The target is a PIN domain protein from Fuerstiella marisgermanici.

Target sequence: MVMDSSAVIAVLRREAGAENVIPHLRTALISSVNVAEVFYIAEAEGAGRSEISSALARMELTEVGFDREQAERLASLYSITRGGSVGFADRACLALADRYQLPVLTGDREWIKYDIDLDIRLFRHAEAA

Starting binder sequence: RRRFSEEDRRDMRRIRDRIDRAERAGESMQDVLFETLAGERYSPELFSLLIEPFLFGPLDPASLRRRLRF

Nothing here is measured: all structures and binding effects are computational predictions.

If F34→K/E52→D/L59→Y is applied to the binder, predicted binding falls sharply. The variant has no reliable docked position. In the starting design, F34 on helix 2 rests against target I22 and R26, E52 on helix 3 forms a salt bridge with target R14, and loop residue L59 lies against target R58. Lysine at 34 would replace an aromatic surface with a positive charge beside an arginine, a plausible cost.

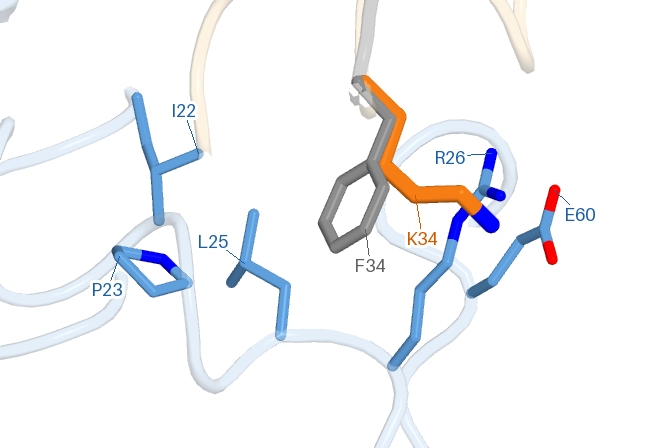
F34→K, with the variant laid onto the earlier pose near target I22 and R26; the old side chain is gray, the new one orange and target residues blue. In every panel, a dashed line is a polar contact in that particular model; only those that persist from model to model count as bonds in the text.

Predicted effect on affinity, Q30→N/F34→Y/G39→T: beneficial. Y34 keeps the ring against target I22 and R26, reaches L25, and hydrogen-bonds to the backbone of I22 and P23. N30 retains the glutamine's hydrogen bond to the target R58 backbone and adds one to R26, while T39 makes no lasting contact. The added polar anchoring from helix 2 probably helps, though no mutation is tested alone. This variant becomes the running best.

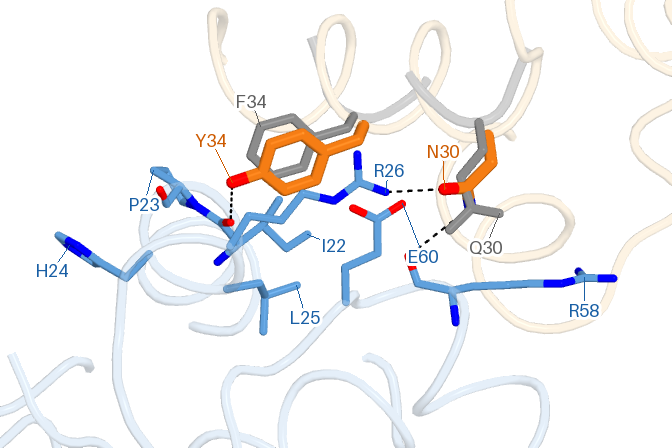
F34→Y and Q30→N, with target I22, P23, L25, R26 and R58.

D31→E/G57→D is predicted to be strongly unfavorable for binding. E31, on helix 2, keeps the aspartate's salt bridge to target R26 and stays near the like-charged E60. In the loop, D57 makes a backbone hydrogen bond to target R58, which glycine only grazed. Binder L55 trades target L12 and R14 for M59. These modest shifts do not explain so large a loss.

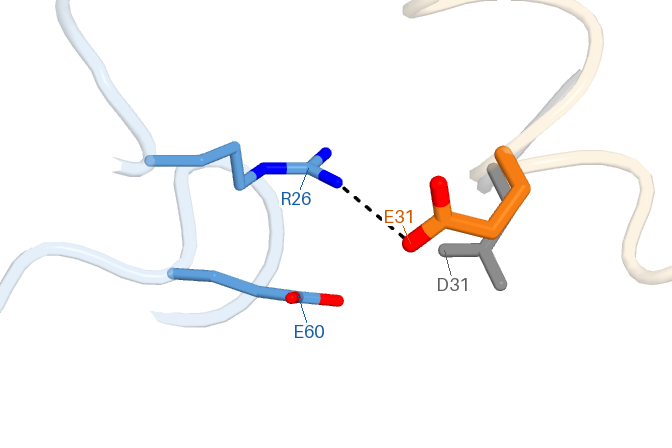
D31→E, with target R26 and E60.

Against the running best, the D31→Y/L37→W variant loses heavily on predicted affinity. No dependable complex emerges. Tyrosine cannot supply the charge that D31 pairs with target R26, and tryptophan may be too bulky where L37, on helix 2, meets target I22.

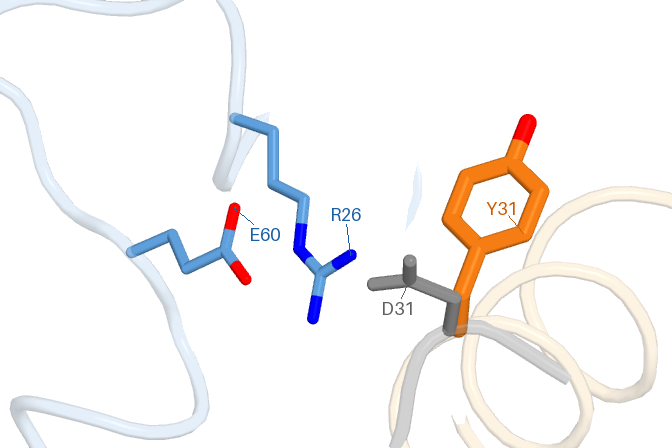
D31→Y, with the variant superimposed on the earlier pose beside target R26 and E60.

With A38→E/R41→K/E52→W applied, binding is expected to drop steeply. The binder's placement becomes uncertain. A38 sat at the edge of target I22 and P23, a nonpolar spot ill suited to glutamate. Loop residue R41 lay along target E19 and hydrogen-bonded to N20, which a lysine may not reproduce, and W52 cannot form the salt bridge to target R14.

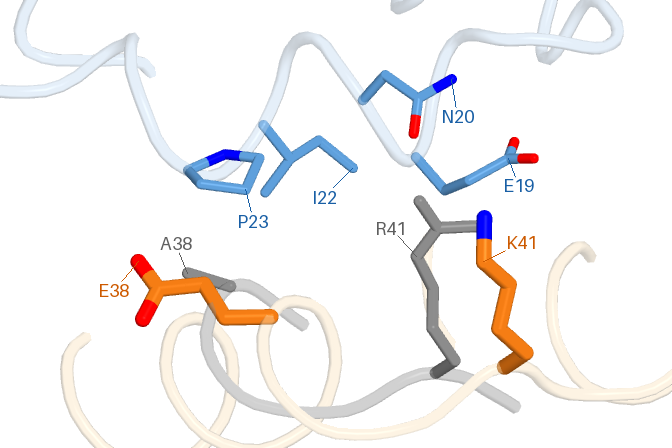
R41→K and A38→E, with target E19, N20, I22 and P23.

Computed effect on affinity, A25→S/N30→L: strongly detrimental. Position 25, on helix 1, stays off the interface. Leucine cannot make the side-chain hydrogen bonds of asparagine, and L30 only brushes target R26, R58 and E60. Binder Y34 also leaves the backbone of target I22 and P23 for that of M59, suggesting that N30 helps hold helix 2 in register.

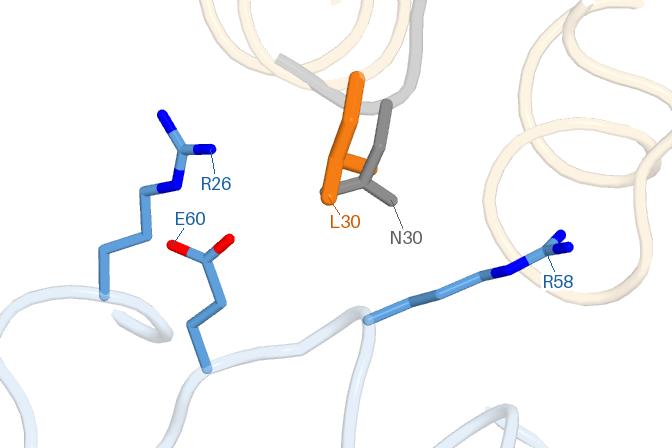
N30→L, with target R26, R58 and E60.

A38→Y/I51→D/F54→Q is modelled as highly unfavorable for binding. The variant finds no convincing fit. On helix 3, I51 contacted target R14 and I22, and F54 contacted L25, R58 and M59. Making both polar likely strips the cover from a largely hydrophobic patch, while tyrosine adds bulk where alanine sat.

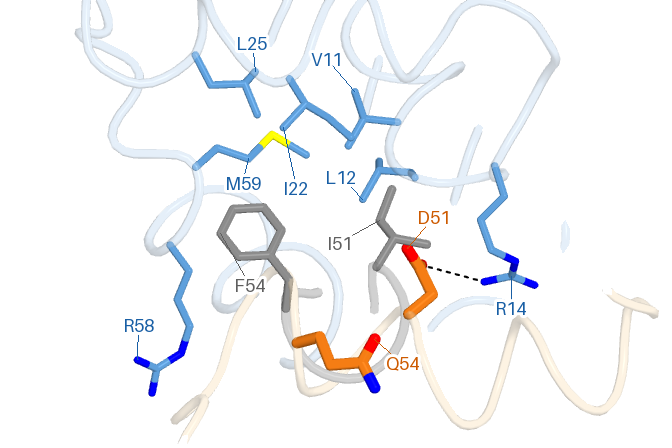
I51→D and F54→Q, with target R14, I22, L25, R58 and M59.

Against the running best, R41→E/L55→F/L59→F loses badly on computed affinity. Its docking is too uncertain to read new contacts. E41 would put an acid beside target E19, where arginine complemented it. Phenylalanine may also crowd the space that binder L55 fills among target V11, L12 and R14, or the place of L59 against target R58.

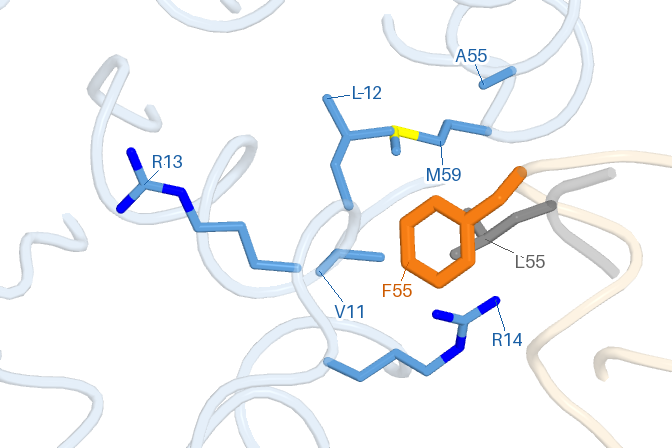
L55→F, with target V11, L12 and R14.

If D31→E/F47→Y is applied, predicted binding goes far down. E31 again preserves the salt bridge to target R26. On helix 3, F47 touched target A18, E19 and I22, whereas Y47 keeps only E19, and binder L37 loses I22 as well. Poorer coverage of I22 may matter, but D31→E also appeared in an earlier large loss, so the tyrosine cannot be singled out.

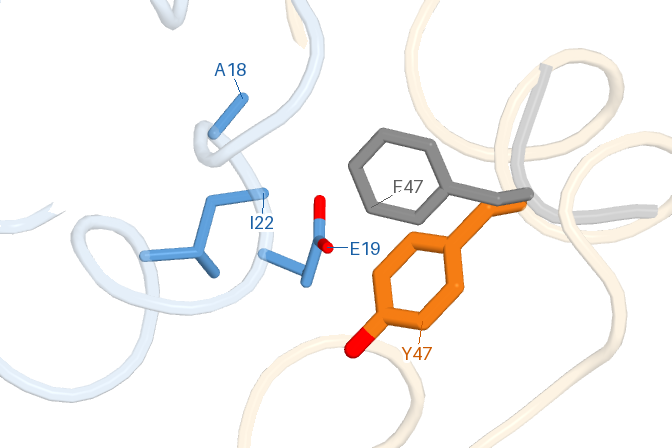
F47→Y, with target A18, E19 and I22.

Expected effect on affinity, S48→D/E52→R/F54→W: beneficial. All of these lie on helix 3. D48 forms a salt bridge with target R14, where serine had no steady contact. R52 gives up the glutamate's bridge and lies against R14 despite their like charges, so the acidic partner effectively moves one helical turn. W54 keeps target L25 and M59, adds I22, and makes a backbone hydrogen bond to R58. The larger ring may cover this patch better, although the credit is shared. This variant is the new running best.

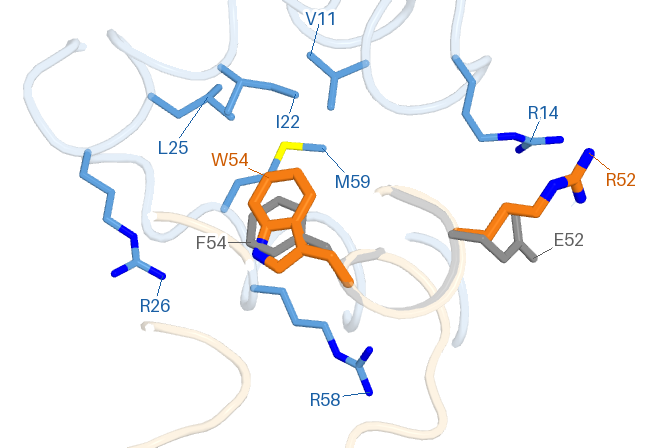
F54→W and E52→R, with target R14, I22, L25, R58 and M59.

L37→Y/F56→D/L59→I is predicted to be very unfavorable for binding. No trustworthy binding mode results. F56, on helix 3, rested against target E51, so aspartate would bring acid next to acid. Y37 is another aromatic replacement for the leucine on target I22, and I59 changes the shape presented to target R58.

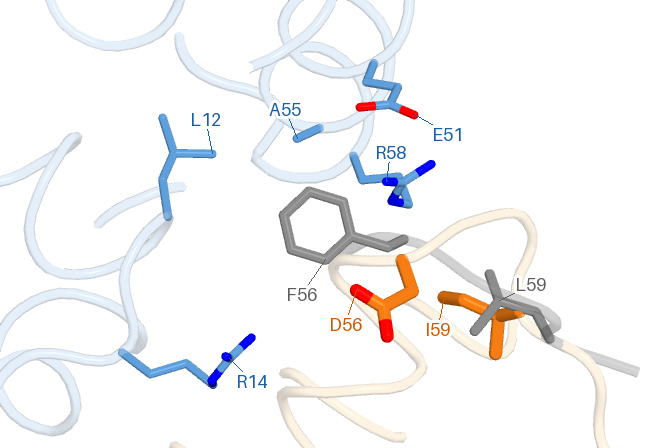
F56→D and L59→I, with target E51, A55 and R58.

Against the running best, the A38→V/F56→N/L59→Q variant loses by a wide margin on predicted affinity. V38 adds target I22 to alanine's contact with P23, but binder L37 loses I22. N56 leaves target E51 and only skims R58, and Q59 no longer holds R58. The end of helix 3 and the following loop seem to need nonpolar bulk, even against charged residues, whose side chains offer hydrocarbon stems.

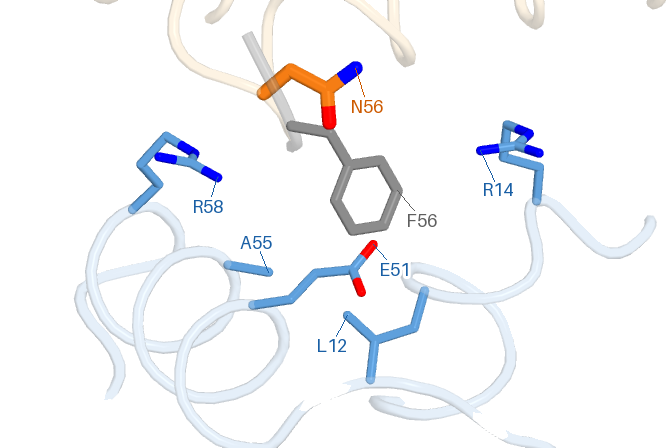
F56→N, with target E51, A55 and R58.

Applying N30→F/I51→W sends modelled binding sharply down. F30 still touches target R58 but loses the hydrogen bond to its backbone. W51 keeps isoleucine's contact with target R14 and hydrogen-bonds to the V11 backbone, while binder L37 loses target I22 and F47 loses A18. The bulky rings may shift the binder at a cost that the new bond cannot repay.

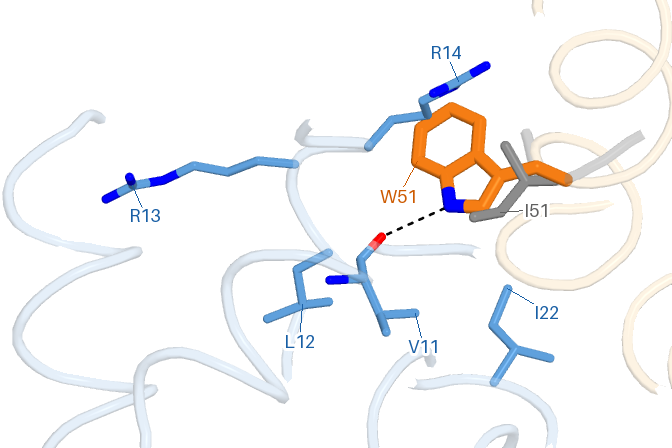
I51→W, with target V11, R14 and I22.

Effect on affinity, R13→A/E35→D/F47→T: none expected. Binder positions 13 and 35 stay clear of the target. T47 gives up the phenylalanine's contacts with target A18, E19 and I22, but binder I51 picks up I22 and L55 gains target A55 and M59. The ring at 47 appears dispensable here, perhaps because its neighbors compensate. The running best is unchanged.

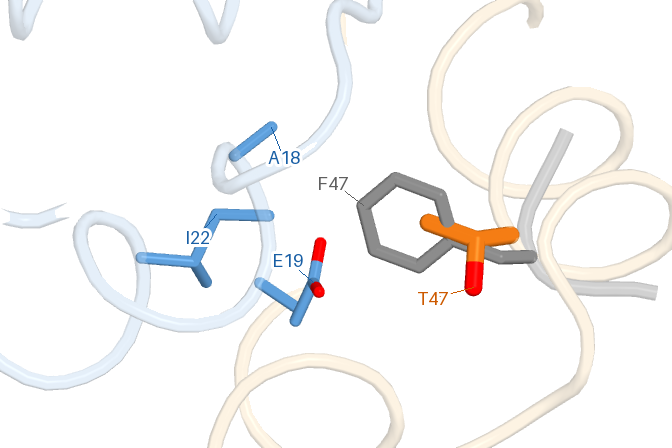
F47→T, with target A18, E19 and I22.

D31→W/A38→V/R41→L is strongly unfavorable for predicted binding. The variant does not settle into a credible complex. It removes both the charge that pairs with target R26 and the arginine that hydrogen-bonds to target N20, and enlarges the side chain beside target P23. Losing polar anchors at both ends of helix 2 is a likely cause.

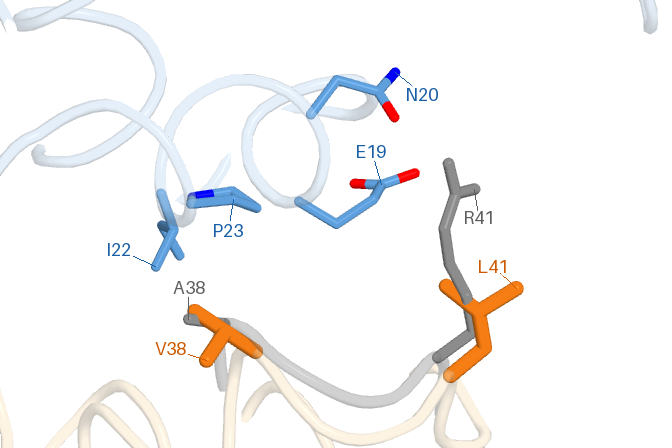
R41→L and A38→V, with target E19, N20, I22 and P23.

Against the running best, the R13→A/P53→L variant wins on predicted affinity. A13, on helix 1, is away from the target, and L53 only grazes target R58, where proline made a backbone hydrogen bond. Binder G57 now bonds to R58 through its backbone. Binder L55 moves from target V11 to A55 and M59, and W54 loses I22. Since R13→A was also part of a tie, P53→L is the likelier contributor, perhaps because removing proline lets helix 3 settle differently. Both mutations are carried forward.

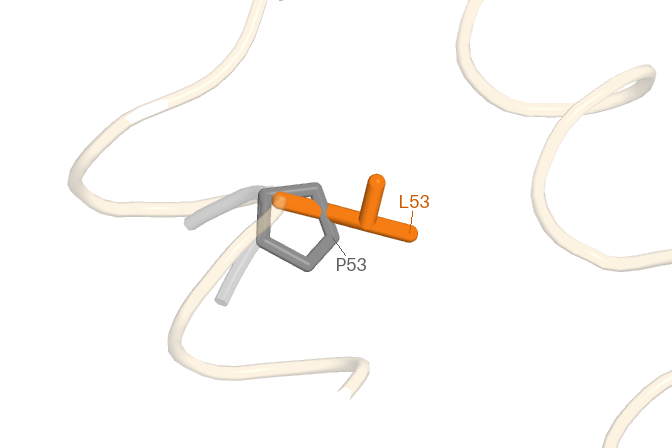
P53→L, with no target residue near enough to be drawn.

If R1→G/M12→K/D48→S is applied, predicted binding stays about flat. Binder positions 1 and 12 make no lasting target contact. S48 replaces the salt bridge to target R14 with a hydrogen bond and close contact, and binder I51 regains target I22. A small neutral polar residue seems to serve about as well as an acid here. The running best keeps D48.

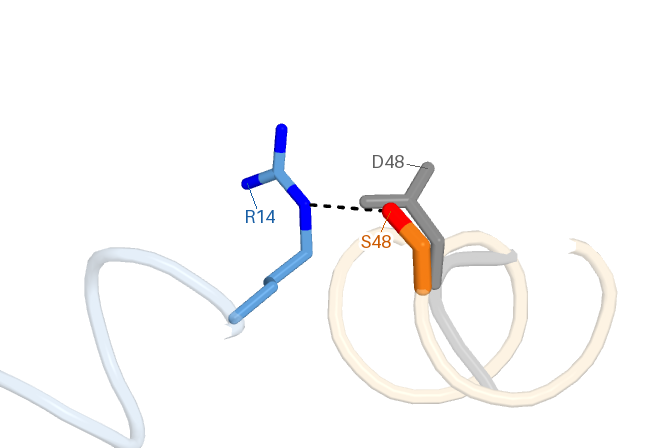
D48→S, with target R14.

Predicted effect on affinity, N30→K/D48→E/L59→R: severely detrimental. K30 forms a salt bridge with target E60, but loses asparagine's hydrogen bond to the R58 backbone and sits near the positive R26. R59 keeps leucine's contact with target R58 while adding like charge. E48 preserves the bridge to target R14, and binder R41 loses its bond to target N20. Repulsion around R26 and R58 plausibly outweighs the new ion pair.

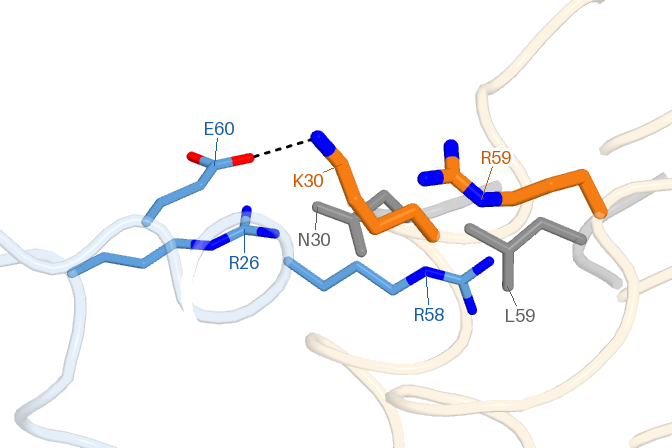
N30→K and L59→R, with target R26, R58 and E60.

Y34→F/D48→S/W54→F is computed to be markedly unfavorable for binding. Without the hydroxyl, F34 loses the hydrogen bonds to the backbone of target I22 and P23 and lies against L25, R26, M59 and E60. F54 keeps the backbone bond to target R58 but loses tryptophan's contact with L25 and M59. S48 hydrogen-bonds to target R14 in place of the salt bridge, a swap tolerated earlier, so the aromatic mutations are the likelier cause, singly or together.

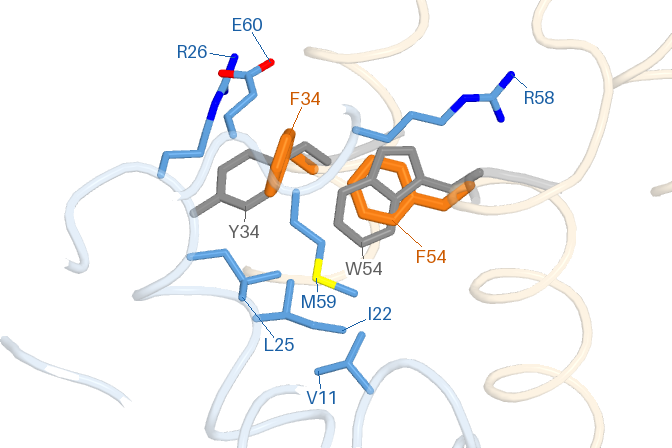
Y34→F and W54→F, with target I22, L25, R26, R58 and M59.

The best design overall is the R13→A/P53→L variant, which carries R13→A/Q30→N/F34→Y/G39→T/S48→D/E52→R/P53→L/F54→W relative to the start. It has a confidently modelled interface and is predicted to bind far better than the starting binder.

Final binder sequence: RRRFSEEDRRDMARIRDRIDRAERAGESMNDVLYETLATERYSPELFDLLIRLWLFGPLDPASLRRRLRF

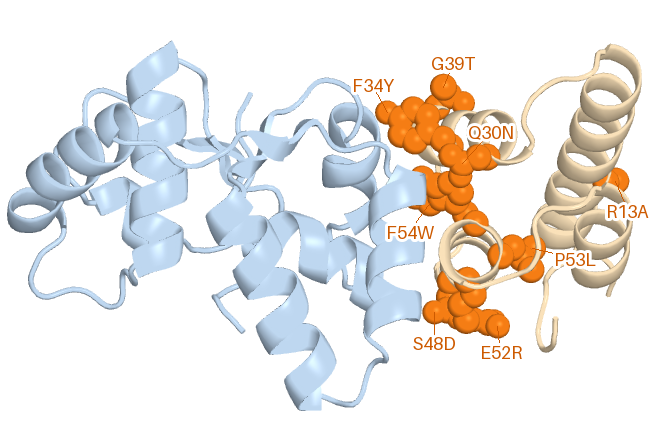
The final complex, with the target pale blue, the binder pale orange and side chains that differ from the start as orange spheres.

The predictions favor a binder that covers target I22, L25 and M59 with nonpolar side chains and anchors the edges with polar ones. On helix 2, that means asparagine at 30 for the target R58 backbone, aspartate at 31 for R26, tyrosine at 34 for the I22 and P23 backbone, and leucine at 37 against I22, followed by arginine at 41 beside target E19 and N20. On helix 3 and its loop, they favor tryptophan at 54 over target L25 and M59, hydrophobic residues at 51, 55, 56 and 59, and probably leucine over proline at 53. Position 48 accepts aspartate or serine facing target R14, and 47 can do without its ring.

Because mutations came in groups, the cautions are inferences. The predictions argue against lengthening or removing the acid at binder position 31, enlarging 37, 38 or 51, replacing the arginine at 41, making 54 or 56 small and polar, returning both 34 and 54 to phenylalanine, and adding positive charge beside target R26 and R58.